Q: Which residue stands out at this site on the Leptospira BrnT family toxin? Here are the sequences.

Target: MILWDEAKNNKLKRERGVSFETVEQMILDRKITDIIDTPSGNHPGQESFVIKIQDQYYYVPFKIVDRDIILITIIPTRKLRRRYEK

Starting minibinder: MSERSERIAEVVESLEYLKRLLLRYLDSKRSVRKAREVFRFLLRLFLSSLSEEFADEKMDEFEEAVKDKDREEIKEEGEKFLDKLIEEVKKEQ

The predicted pose of the binder on its target:
Amino acid sequence: MILWDEAKNNKLKRERGVSFETVEQMILDRKITDIIDTPSGNHPGQESFVIKIQDQYYYVPFKIVDRDIILITIIPTRKLRRRYEK
Amino acid sequence: MSERSERIAEVVESLEYLKRLLLRYLDSKRSVRKAREVFRFLLRLFLSSLSEEFADEKMDEFEEAVKDKDREEIKEEGEKFLDKLIEEVKKEQ
Repeated sequence: MILWDEAKNNKLKRERGVSFETVEQMILDRKITDIIDTPSGNHPGQESFVIKIQDQYYYVPFKIVDRDIILITIIPTRKLRRRYEK
Repeated sequence: MSERSERIAEVVESLEYLKRLLLRYLDSKRSVRKAREVFRFLLRLFLSSLSEEFADEKMDEFEEAVKDKDREEIKEEGEKFLDKLIEEVKKEQ
């Protein structure tokens, strides 16, 4: 299953206008742009989905536990646009 | 087009998409160790609309096909596995 912390989801909706439900739907709709190492460097080996929502790129750190994916957060990025739009 | 035919078409599109995503993943300089975990999950997710049992079976088969293989072997075996699976799914119409 695709899972997340609902308190974090509510914060993302309030503060960034994005939600894990949107990320889940984009995974199901074949709209993942890429899967990369999470850019922060603070979490070696962690991976993120790259998605595009309304002309804005995000990376979405996740972890896999057994047969579940846990979405951690949704972070906007301007740097990744150059990688995917040429 | 029947509801089953529509689900099969969606799954075929998802498998073609997964193939492209896998190749892009492996063209990066990232560790290939994680490819098994991420791609077996996505495979299961996309196949579950047809059958949970079929999805679980193919997830396990994919893991065995790419287990202990290097980057170039995973590219070859992964693409081969997905091409064969696409044809298998098309025959279920």

A: The target's R30, a loop arginine held by the binder's first helix through E10, E13, S14 and Y17. The binder has an R30 of its own, too. All structures and binding effects here, however plausible, are computed rather than measured.

Q: The binder's Y17 lies against target R30 and I32 and hydrogen-bonds to the I32 backbone. Is binding worse or better with Y17F?

A: Far worse, by prediction, with no reliable bound pose. Only the hydroxyl is removed, so its hydrogen bond probably matters.

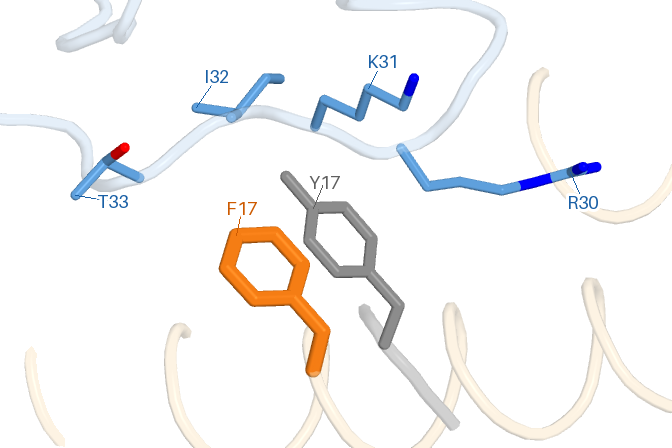
Y17F beside target R30 and I32, with the old side chain gray, the new one orange and target residues blue. These views use one predicted model apiece and draw its polar contacts as dashes; the description keeps to bonds found in a majority of the models.

Q: Binder L21, a turn along, touches target D34. Weaker or stronger with L21Q?

A: Much weaker in the model, which cannot place the mutant confidently. A polar amide may be costly to bury here.

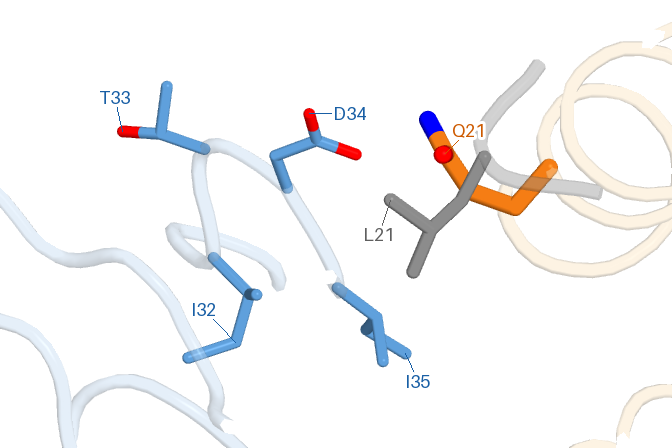
L21Q near target I32, D34 and I35.

Q: How does Y17W with F46L compare with the running best? F46, on the binder's second helix, only grazes target I27, L28 and R30.

A: It probably underperforms by a wide margin, and its pose is uncertain. Tryptophan may not reproduce tyrosine's hydrogen bond, though F46L could contribute.

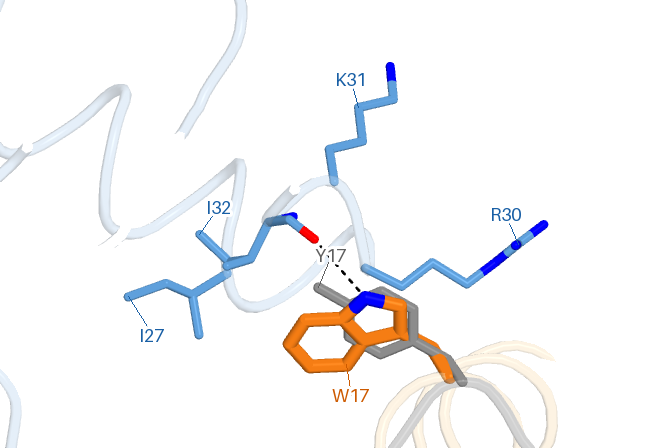
Y17W near target R30, K31 and I32.

Q: Binder Y25 rests on target I35 and E47, hydrogen-bonding to the latter. What's the verdict on Y25L?

A: Unfavourable, with weaker predicted binding. Leucine keeps I35 but loses E47, and binder F39 slips off I35. A new bond from binder K34 to the target's G45 backbone apparently cannot compensate.

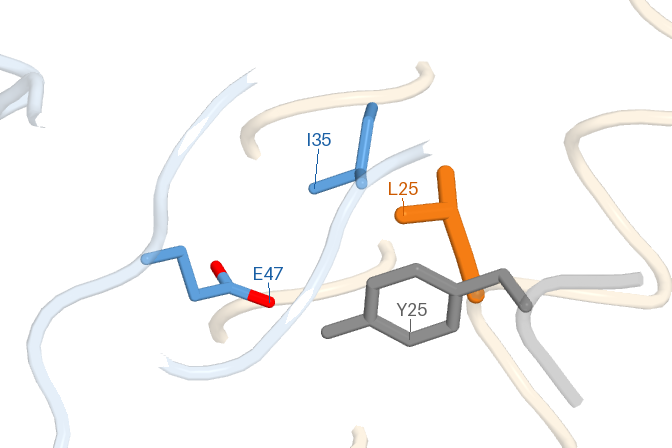
Y25L beside target I35 and E47.

Q: The binder's loop residue R30 salt-bridges to target E47, bonds to the I35 backbone and touches I36 and D37. Its E37 brushes target I64. Would R30Y with E37D hurt its grip?

A: Yes, predicted binding weakens sharply, and no dependable pose emerges. Losing a positive charge beside acidic residues is a plausible cause, but neither mutation is isolated.

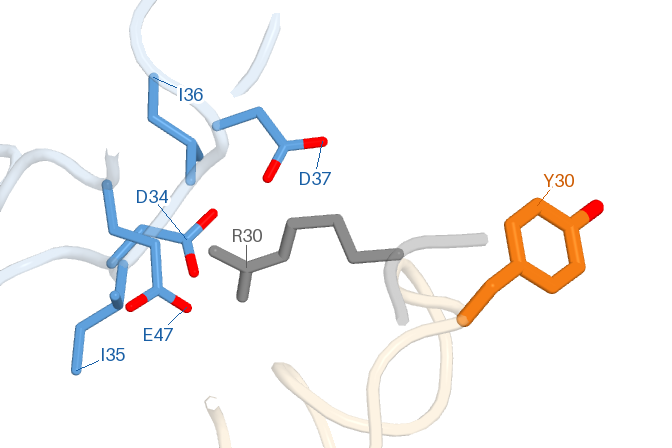
R30Y near target I36, D37 and E47.

Q: Does Y17K with L21R, replacing the side chains over target R30, I32 and D34, make a weaker binder?

A: Yes, far weaker as computed, without a trustworthy pose. Long, charged side chains probably substitute poorly for the ring and the leucine.

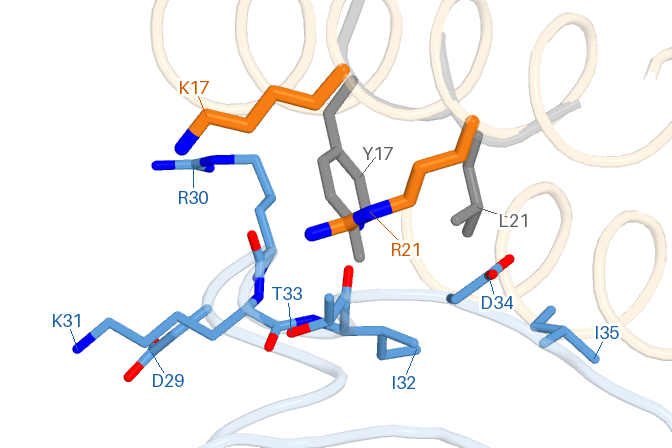
Y17K and L21R laid onto the earlier pose, near target R30, I32 and D34.

Q: Back at the binder arginine that pairs with target E47, is binding worse or better with R30H?

A: Predicted to be worse. Histidine still touches target I36 and D37 and hydrogen-bonds to D37, but the E47 salt bridge and I35 backbone bond go. A mostly neutral ring likely suits this acidic patch less.

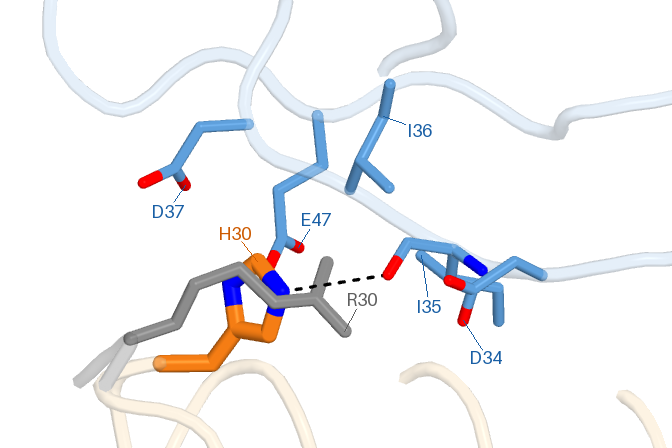
R30H beside target I36, D37 and E47.

Q: Binder L45, on the second helix, sits against target L28. Weaker or stronger with L45K?

A: Far weaker is the prediction, and the docking becomes uncertain. Lysine presumably brings charge to a hydrophobic surface.

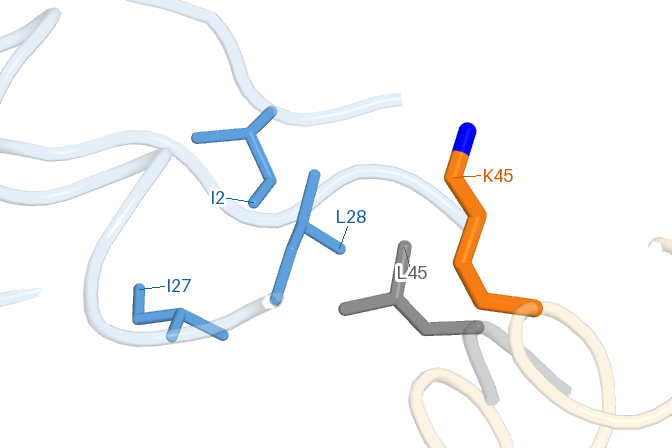
L45K near target I2, I27 and L28.

Q: Binder V38 touches target F62, while F46 skims I27, L28 and R30. How does V38I with F46Y compare?

A: It probably outperforms the start, and becomes the running best. I38 reaches target I35 and I64 as well as F62, while Y46 rests on L28 and hydrogen-bonds to the I27 backbone. Fuller packing, the new bond or both could be responsible.

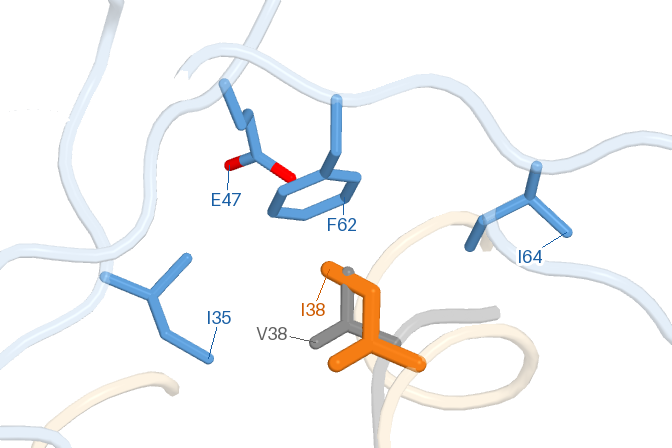
V38I among target I35, F62 and I64.

Q: With both carried forward, what's the verdict on E10Q plus F39K? Binder E10 salt-bridges to target R30, and F39 just reaches target I35.

A: Very unfavourable as modelled, with no convincing pose. The mutant removes a charge pair and puts lysine near a hydrophobic residue; either might do the damage.

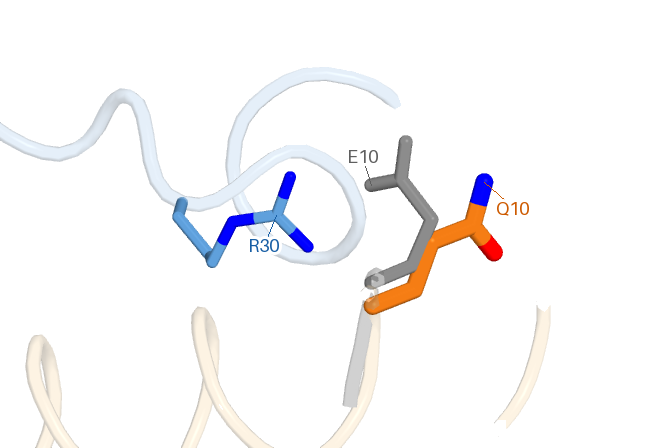
E10Q beside target R30.

Q: Would I38M with L45M hurt the grip? Binder I38 contacts target I35, F62 and I64, and L45 contacts target L28.

A: Yes, it is expected to weaken greatly. Yet the methionines keep those partners, M38 adding target F49 and I69, and M45 adding I27. The contacts don't explain the loss, though flexible side chains may cost more to hold still.

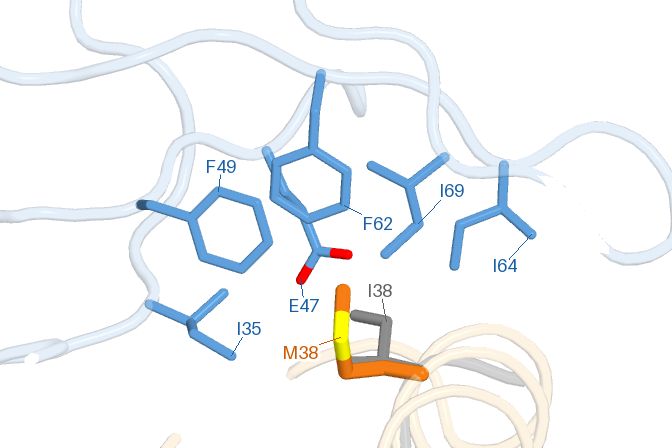
I38M among target I35, F49, F62 and I69.

Q: Binder R30 still touches target I36 and D37 and pairs with E47. Does R30M make a weaker binder?

A: Yes, weaker in the prediction. Methionine lies against target I35 and E47 without a salt bridge, and binder Y25 loses E47 too. Again, the charge seems useful.

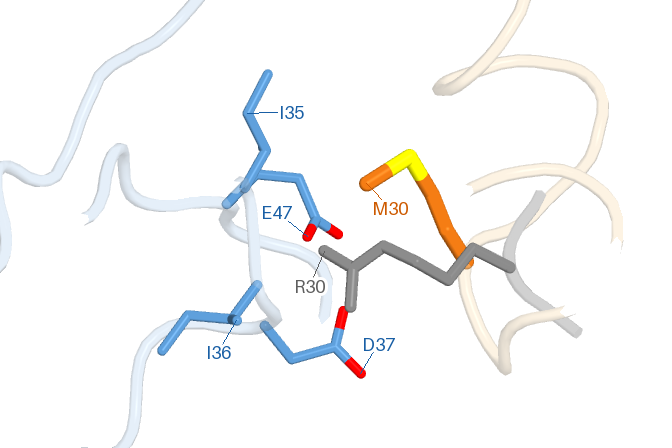
R30M near target I35, D37 and E47.

Q: Is binding worse or better with I38F and F39Y? The first position faces target I35, F62 and I64; the second hardly meets I35.

A: Far worse as computed, with no settled placement. A ring may be too bulky at 38, though F39Y could share the blame.

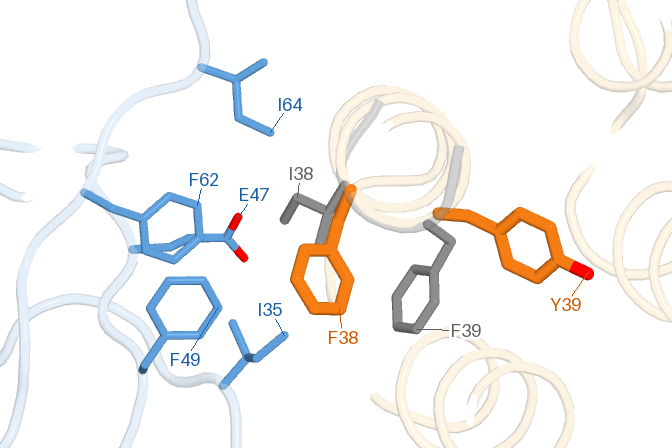
I38F and F39Y near target I35, F62 and I64.

Q: Binder S14 hydrogen-bonds to target R30, and F41 spreads over target M1, I2, R67, D68 and I69. Weaker or stronger with S14Q and F41M?

A: Neither; predicted binding is about the same, so the running best stays. Q14 touches target R30 and bonds to the L28 backbone, while M41 meets I64, R67 and I69. Both may be tolerated, or their effects may cancel.

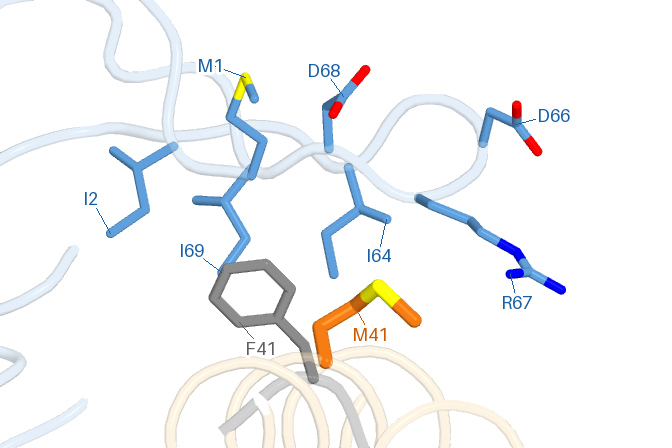
F41M near target I2, I64, R67 and I69.

Q: How does E37I with M59I compare? Binder E37 lightly touches target I64, and M59, on the third helix, grazes target R67.

A: It probably underperforms the running best. I37 settles against target I64, while I59 makes no lasting contact. Those contacts offer no clear explanation.

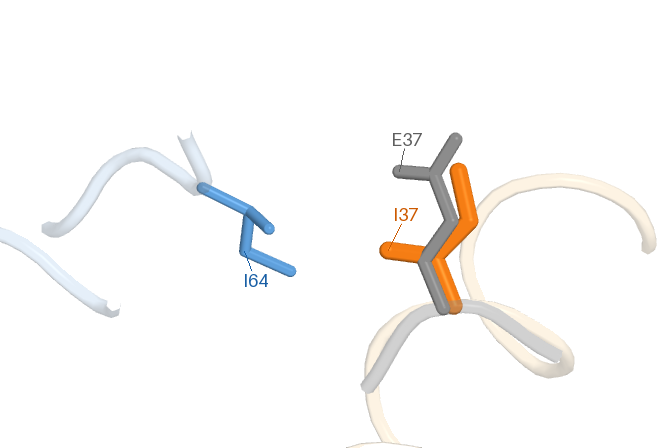
E37I beside target I64.

Q: What's the verdict on Y46S, replacing the tyrosine that bonds to the target's I27 backbone and covers L28?

A: Unfavourable, with much weaker predicted binding. Serine keeps no steady contact, and binder S14 loses its bond to target R30. The hydroxyl probably needs the ring's reach and packing.

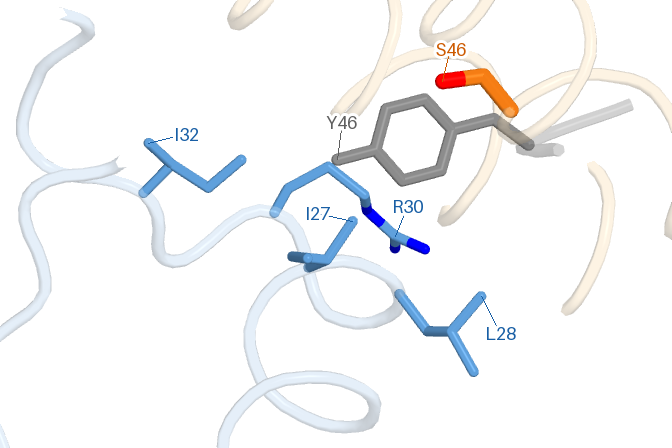
Y46S near target I27, L28 and R30.

Q: Binder L42 makes only glancing contact with target I27. Would L42V hurt the grip?

A: Yes, severely, in the model. Valine has no stable target contact, binder I38 trades target I64 for E47, and F41 loses target M1 and I2. Leucine may help position its neighbours.

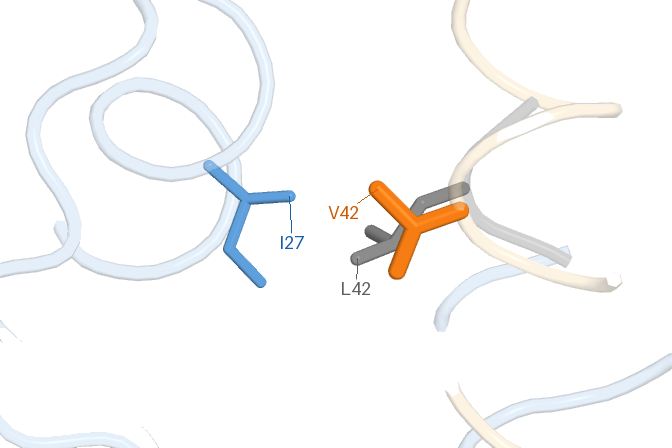
L42V near target I27.

Q: Binder S48, on the second helix, has no consistent target contact. Does S48R make a weaker binder?

A: No, a far stronger one by prediction, and it becomes the running best. R48 has no consistent contact either. Elsewhere, binder L21 gains target I32 and D34, and K29 gains I36, while binder R30 loses packing against I36 and D37. The effect may be indirect; the contacts leave it unexplained.

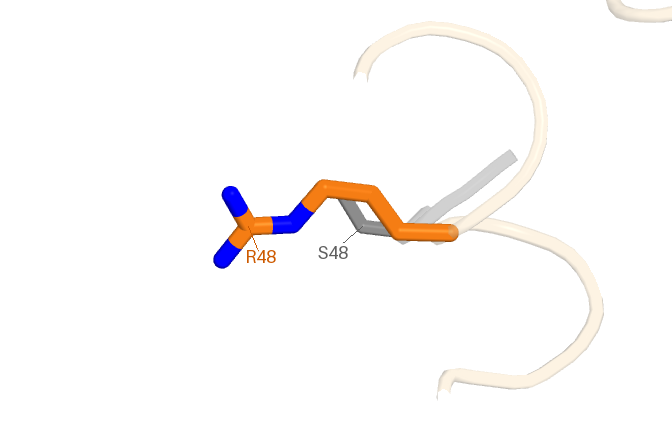
S48R, with no target residue close enough to draw.

Q: With R48 kept, the binder's loop residue K29 touches target I36 and salt-bridges to D37 and E47. Is binding worse or better with K29L?

A: Better, as predicted, and the mutation is kept. L29 lies across target I35, I36, D37 and E47. Binder S28 gains a hydrogen bond to target D34, and binder R30 a backbone bond to D37, although Y25 lets go of E47. Hydrophobic packing and a resettled loop may outweigh the lost salt bridges.

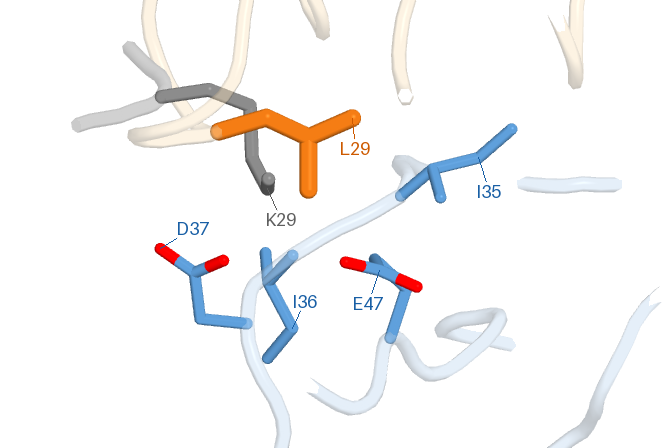
K29L beside target I35, I36, D37 and E47.

Q: Which design is best overall?

A: The one carrying K29L, V38I, F46Y and S48R, predicted to bind far better than the start, with a confidently modelled interface.

Its sequence: MSERSERIAEVVESLEYLKRLLLRYLDSLRSVRKAREIFRFLLRLYLRSLSEEFADEKMDEFEEAVKDKDREEIKEEGEKFLDKLIEEVKKEQ

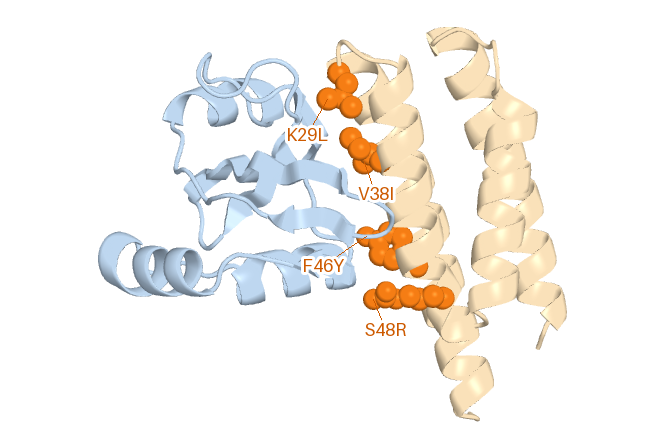
The whole final complex, with the target pale blue, the binder pale orange and side chains that differ from the start as orange spheres.

Q: What does this target want from a binder?

A: On the first helix, the predictions favor Y17 bonding to the target's I32 backbone, L21 packed beside it, Y25 over target I35, and glutamates at 10 and 13 around target R30. In the binder's loop, they favor leucine at 29 against target I35 and I36, and arginine at 30 near the acidic D37 and E47.

On the second helix, they favor a closely fitted hydrophobic face: I38 at target F62, F41 near target I2 and I69, leucines at 42 and 45, and Y46 reaching the target's I27 backbone. Arginine at 48 helps for unclear reasons.

They argue against removing the hydroxyl at binder position 17 or the charge at 30, placing polar side chains at 21 or 45, and shortening 42 or 46. Methionine and phenylalanine at 38 also look risky, though each appears only alongside another mutation.